# A nanobody against the UPF0225 protein ACH61_02400

Target sequence: MHTRAPPRSAGRSRSACHTERMHPADSCPCGSRRHYADCCRPAHLGEEPSPTAERLMRSRFSANVLGSAPYLLASWHPSTRPSRIDLDDDVRWRRLQIVDTVGGGEGDEEGLVEFRASYHSPAGAGLVHERSRFVRETGRWLYLDGEMLGDGS

Starting nanobody: QVQLQESGGGLVQAGGSLRLSCTYSGQTFGINAMGWFRQAPGKERETVATIRFSGGKTQYADAVKGRFTISRDNAKDTVYLEMNSLKPEDTAVYYCASFGISIAMGRYVNWGQGTQVTVSS

The site on the target combined a helix (R60, F61, N64), strands (W93, F115, A117, Y119, V128, E130, Y143, M148) and an acidic loop running from D86 to D90. The nanobody's CDR3 lay across all three, while its CDR1 reached the target's C-terminal tail. Numbering is sequential along each chain and follows no antibody scheme.

All structures and effects were computed, and none was measured by experiment. Each mutant was built on the running best, initially the starting nanobody, and its mutations were kept only if it improved on that design.

## The acidic loop and the tail

Relative to the running best, R107F in CDR3 was predicted to bind worse. The arginine had formed a salt bridge with target D88 and a backbone hydrogen bond with D86. Phenylalanine lost both and lay against target P7 instead. The binder also shifted, and its I103 left target F61 and N64. An uncharged ring probably suited the acidic loop poorly.

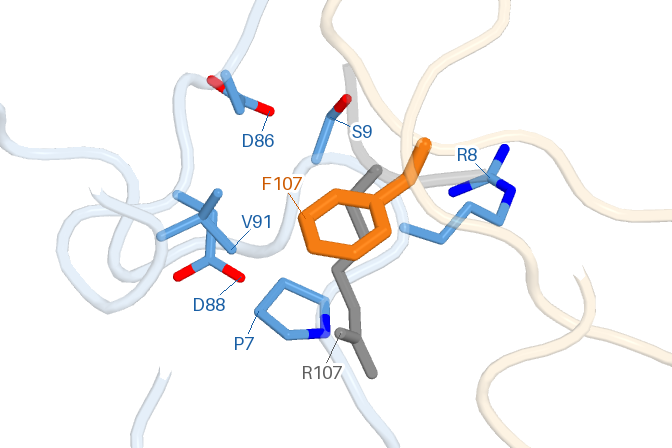
R107F near target P7, D86 and D88, with the old side chain gray, the new one orange and target residues blue. Here and below, any dashes link polar atoms that lie close in one sampled model; the text follows the consensus of the predictions, so the two can differ.

For F29L in CDR1, the prediction was that binding went down. Phenylalanine had rested against L149, G150 and G152 of the target's tail, whereas leucine met only M148. A flat ring may have covered this glycine-rich stretch better than a branched chain could.

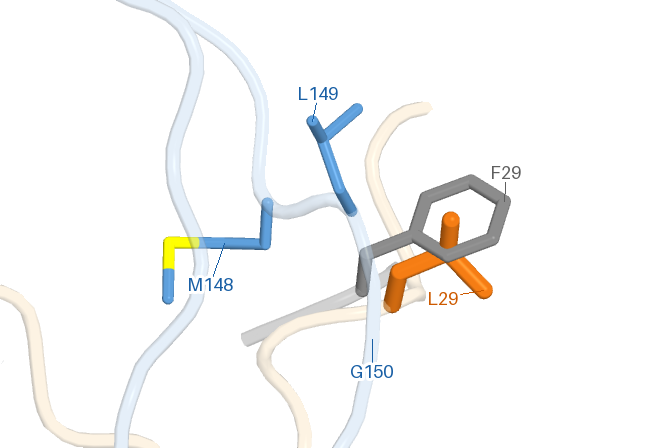
F29L beside target M148, L149 and G150, with the old binder laid onto the new pose.

## The CDR3 tip between helix and strands

Together, F29S and I103A left the modelled complex about as stable as before. Serine only grazed the tail. Alanine gave up isoleucine's side-chain contacts with target F61, N64 and A117, but still met W93 and F115 and kept the backbone hydrogen bonds to N64 and E130. Binder Y108 gained contact with target M148. Neither large side chain seemed indispensable here, and the contacts did not explain why F29L had fared worse.

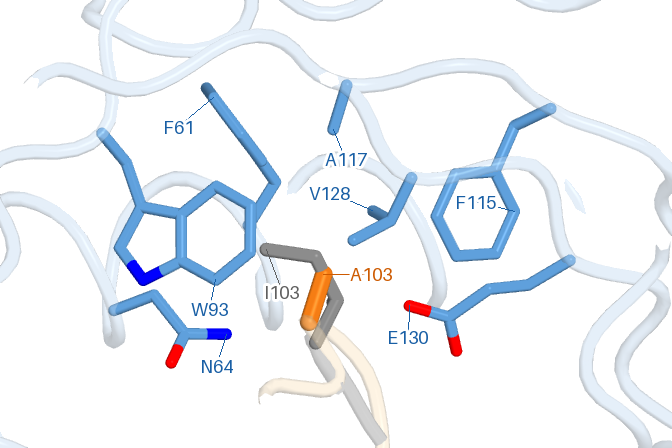
I103A among target F61, N64, W93, F115 and A117.

The mutant carrying S102L and I103D was predicted to associate far less readily than the running best, and no reliable binding arrangement emerged. Leucine could not reproduce serine's hydrogen bond to target E130, and aspartate would have put a charge into the largely nonpolar pocket that held I103. Either mutation could have been responsible.

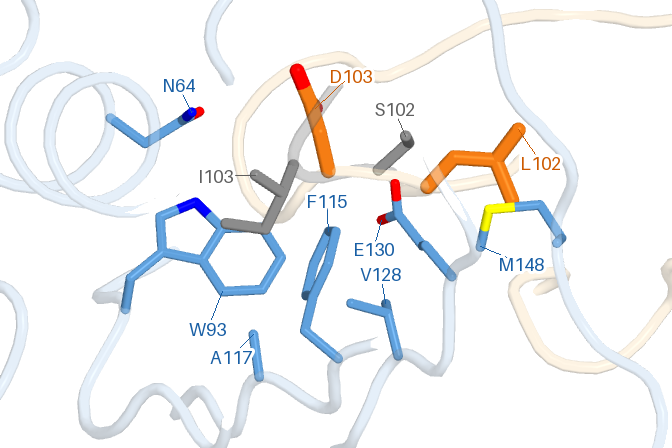
S102L and I103D near target W93, F115 and E130, with the variant laid onto the earlier design's pose.

A104P was expected to make the binder hold the target far less tightly. Alanine had touched target Y143 and made backbone hydrogen bonds to R60 and E130. The mutant could not be placed with confidence. Proline lacks an amide hydrogen and restricts the backbone, so it probably disrupted this bonding.

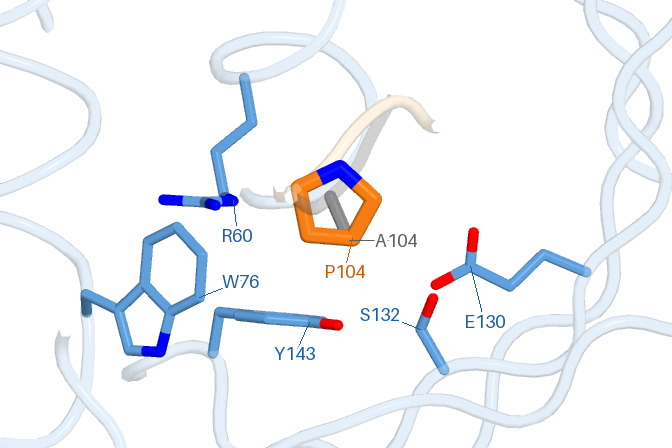
A104P beside target R60, E130 and Y143.

Once S102N was introduced, the computed interaction weakened greatly, leaving no dependable model of the complex. Serine had hydrogen-bonded to target E130 while lying against M148. Asparagine can also donate hydrogen bonds, so polarity alone seemed insufficient. Like leucine, it may have been too large for the space.

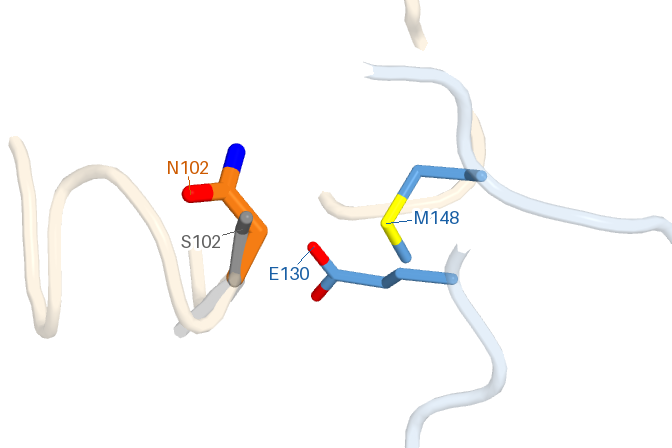
S102N beside target E130 and M148.

Compared with the running best, I103N with Y108I was predicted to bind far worse, and its position on the target was uncertain. Binder Y108 had only brushed target M148, while I103 had sat among F61, W93 and F115. Burying a polar amide among those rings was a plausible cost, although the two mutations were not separated.

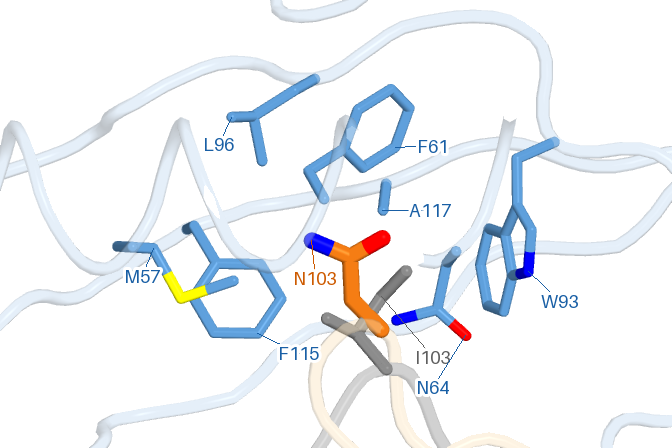
I103N among target F61, N64, W93 and F115.

## The acidic loop and the neighboring strands

For F29L combined with R107H, predicted binding fell steeply. The binder moved, and leucine found no lasting partner. Histidine touched and hydrogen-bonded to target D88, but lost arginine's salt bridge and its contacts with D86. A shorter, mostly neutral side chain probably served this loop less well, though F29L had already been unfavorable alone.

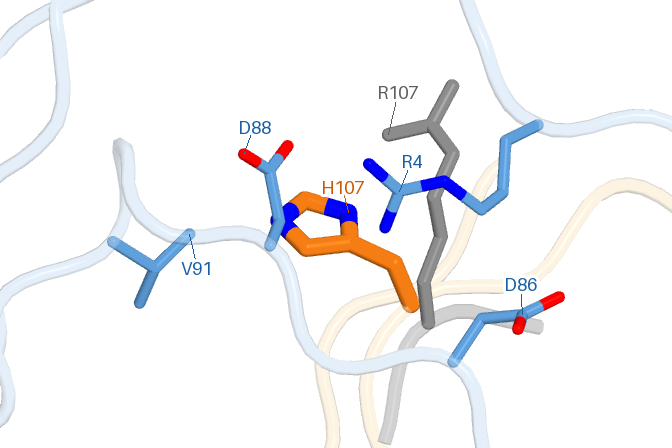
R107H near target D86 and D88.

I101P in CDR3 stabilized the modelled complex, and this mutant became the running best. Proline touched the same target residues as isoleucine: V91, W93 and Y119. Elsewhere, binder N32 gained a hydrogen bond and R52 a salt bridge to target D88, and binder S54 met P122. Binder F29 let go of L149 and G150, and R107 lost its backbone bond to D86. Proline may have fixed CDR3 in a favorable shape while preserving the nonpolar contact.

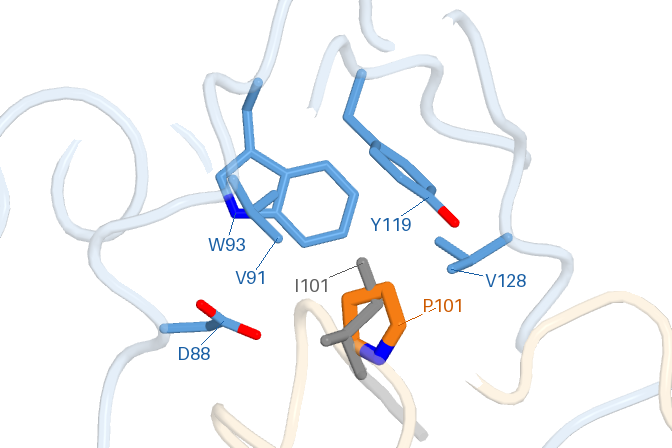
I101P against target V91, W93 and Y119.

The G30N mutant, altered in CDR1, was predicted to associate about as readily as the running best. Glycine had made no consistent contact, whereas asparagine hydrogen-bonded to target Y119 and the backbone of L127. Such bonds may merely have replaced bonds to water.

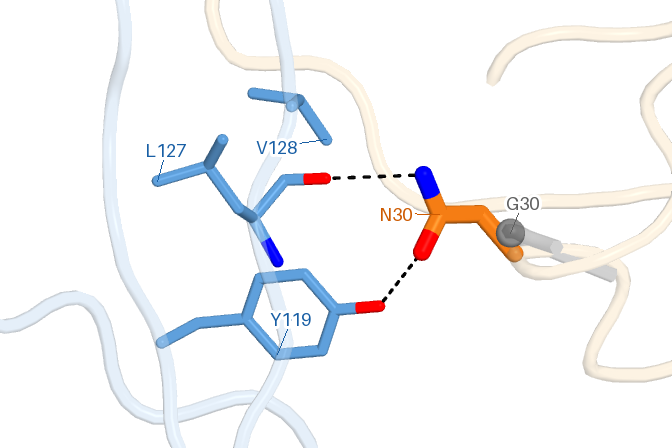
G30N near target Y119 and L127.

F29Y with I103Y was expected to loosen the binder's hold greatly, and no credible docked structure was obtained. Binder F29 had no persistent partner by then, while I103 still occupied the pocket formed by target F61, N64, W93, F115 and A117. Tyrosine may have been too bulky there, although it was not tested alone.

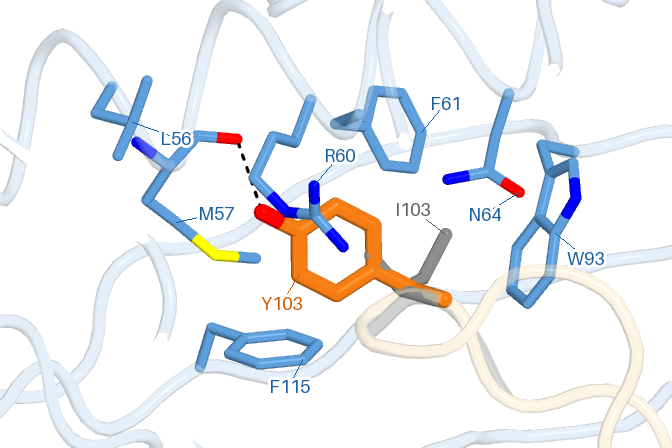
I103Y among target R60, F61, N64, W93 and F115.

With N32Y in CDR1, the computed interaction stayed about the same. Asparagine's hydrogen bond to target D88 gave way to contact between the tyrosine ring and that residue, and binder F29 settled against target G124, A125 and G126. The gains and the loss apparently balanced.

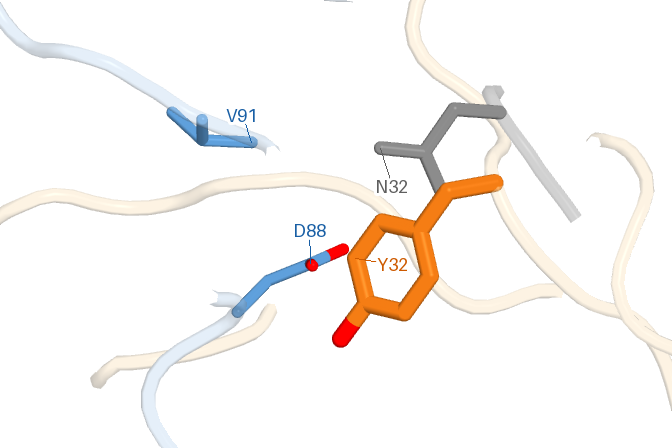
N32Y near target D88 and V91.

Relative to the running best, N32Y paired with R52K in CDR2 was predicted to bind better, and both were carried forward. Tyrosine again lay against target D88. Arginine had formed salt bridges with D88 and D90, and lysine reached D89 as well. Binder P101 also gained contact with target V128, and R107 with D86. Since N32Y alone had been neutral, the benefit probably came from lysine, by itself or in concert with tyrosine. Its flexible chain and compact charge may have fitted the clustered aspartates better.

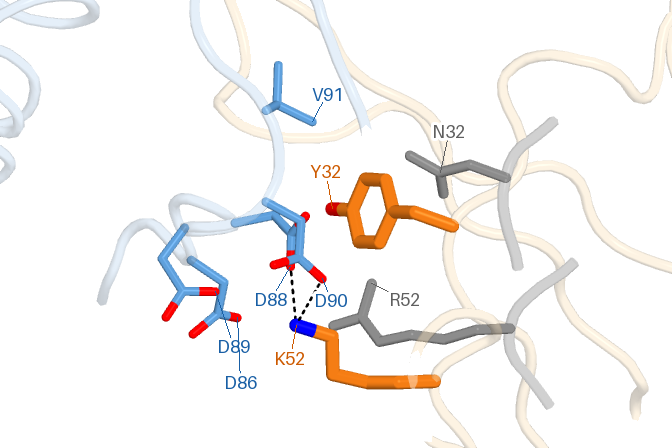
R52K and N32Y beside target D88, D89 and D90.

## The residues flanking the CDR3 tip

For F99G together with I103A, predicted binding dropped sharply, with no trustworthy placement of the binder. F99 had made no regular contact with the target, but may have supported CDR3 from within, and glycine would have made the loop more flexible. I103A had been tolerated earlier, which cast suspicion on F99G. However, that was in a different background, and the smaller pocket residue could have contributed here.

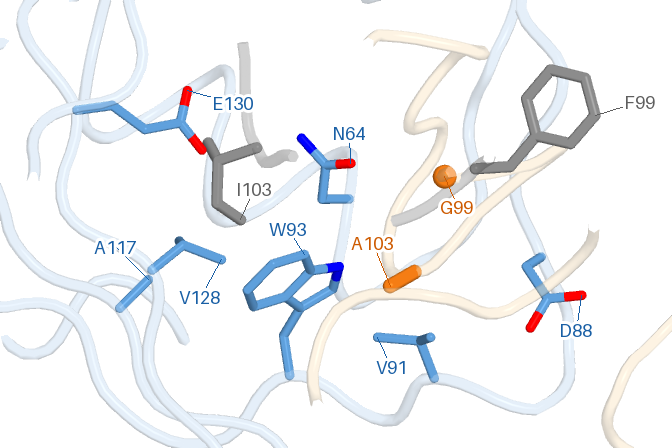
F99G and I103A near target N64, W93 and E130, with the variant laid onto the earlier design's pose.

G30N combined with M105S destabilized the modelled complex. Where glycine had only skimmed target Y119, asparagine again bonded to Y119 and the L127 backbone. Methionine had rested against target W76 and M148, whereas serine made only glancing contact with W76 and I85. Binder P101 also lost target V128. Because G30N had been neutral in an earlier background, the loss of methionine's nonpolar surface was the likelier cause.

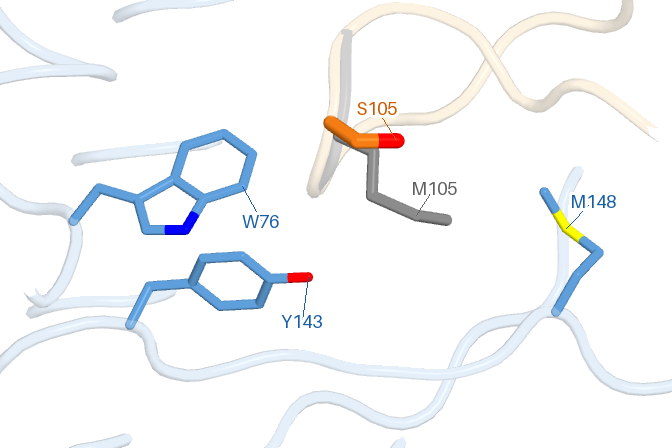
M105S near target W76, Y143 and M148.

## The interface as a whole

The best design overall carried N32Y, R52K and I101P. It was predicted to bind far better than the starting nanobody, with moderate confidence in the modelled interface.

Final nanobody: QVQLQESGGGLVQAGGSLRLSCTYSGQTFGIYAMGWFRQAPGKERETVATIKFSGGKTQYADAVKGRFTISRDNAKDTVYLEMNSLKPEDTAVYYCASFGPSIAMGRYVNWGQGTQVTVSS

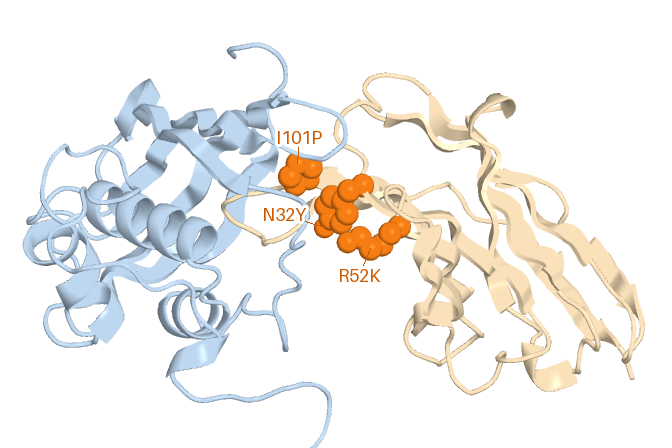
The whole final complex, with the target pale blue, the binder pale orange and the side chains that differ from the start as orange spheres.

The predictions favored an interface carried by binder positions 101 to 105. Proline suited 101, against target V91, W93, Y119 and V128. Position 102 called for a small hydrogen-bond donor, serine, facing target E130. Position 103 took a modest nonpolar side chain in the pocket lined by target F61, W93 and F115, with isoleucine the safest choice. Alanine at 104 preserved backbone bonds to target R60 and E130, and methionine at 105 covered W76 and M148. At the target's acidic loop, the models favored positive charge from binder K52 and R107, with Y32 alongside.

The changes to avoid were proline at 104, a larger residue at 102 and loss of the charge at 107. Leucine at 29 was also unfavorable in the starting design. On the weaker evidence of paired mutations, the predictions also disfavored charged, polar or bulky residues at 103, glycine at 99 and serine at 105. Extra hydrogen bonds from position 30 brought no predicted gain.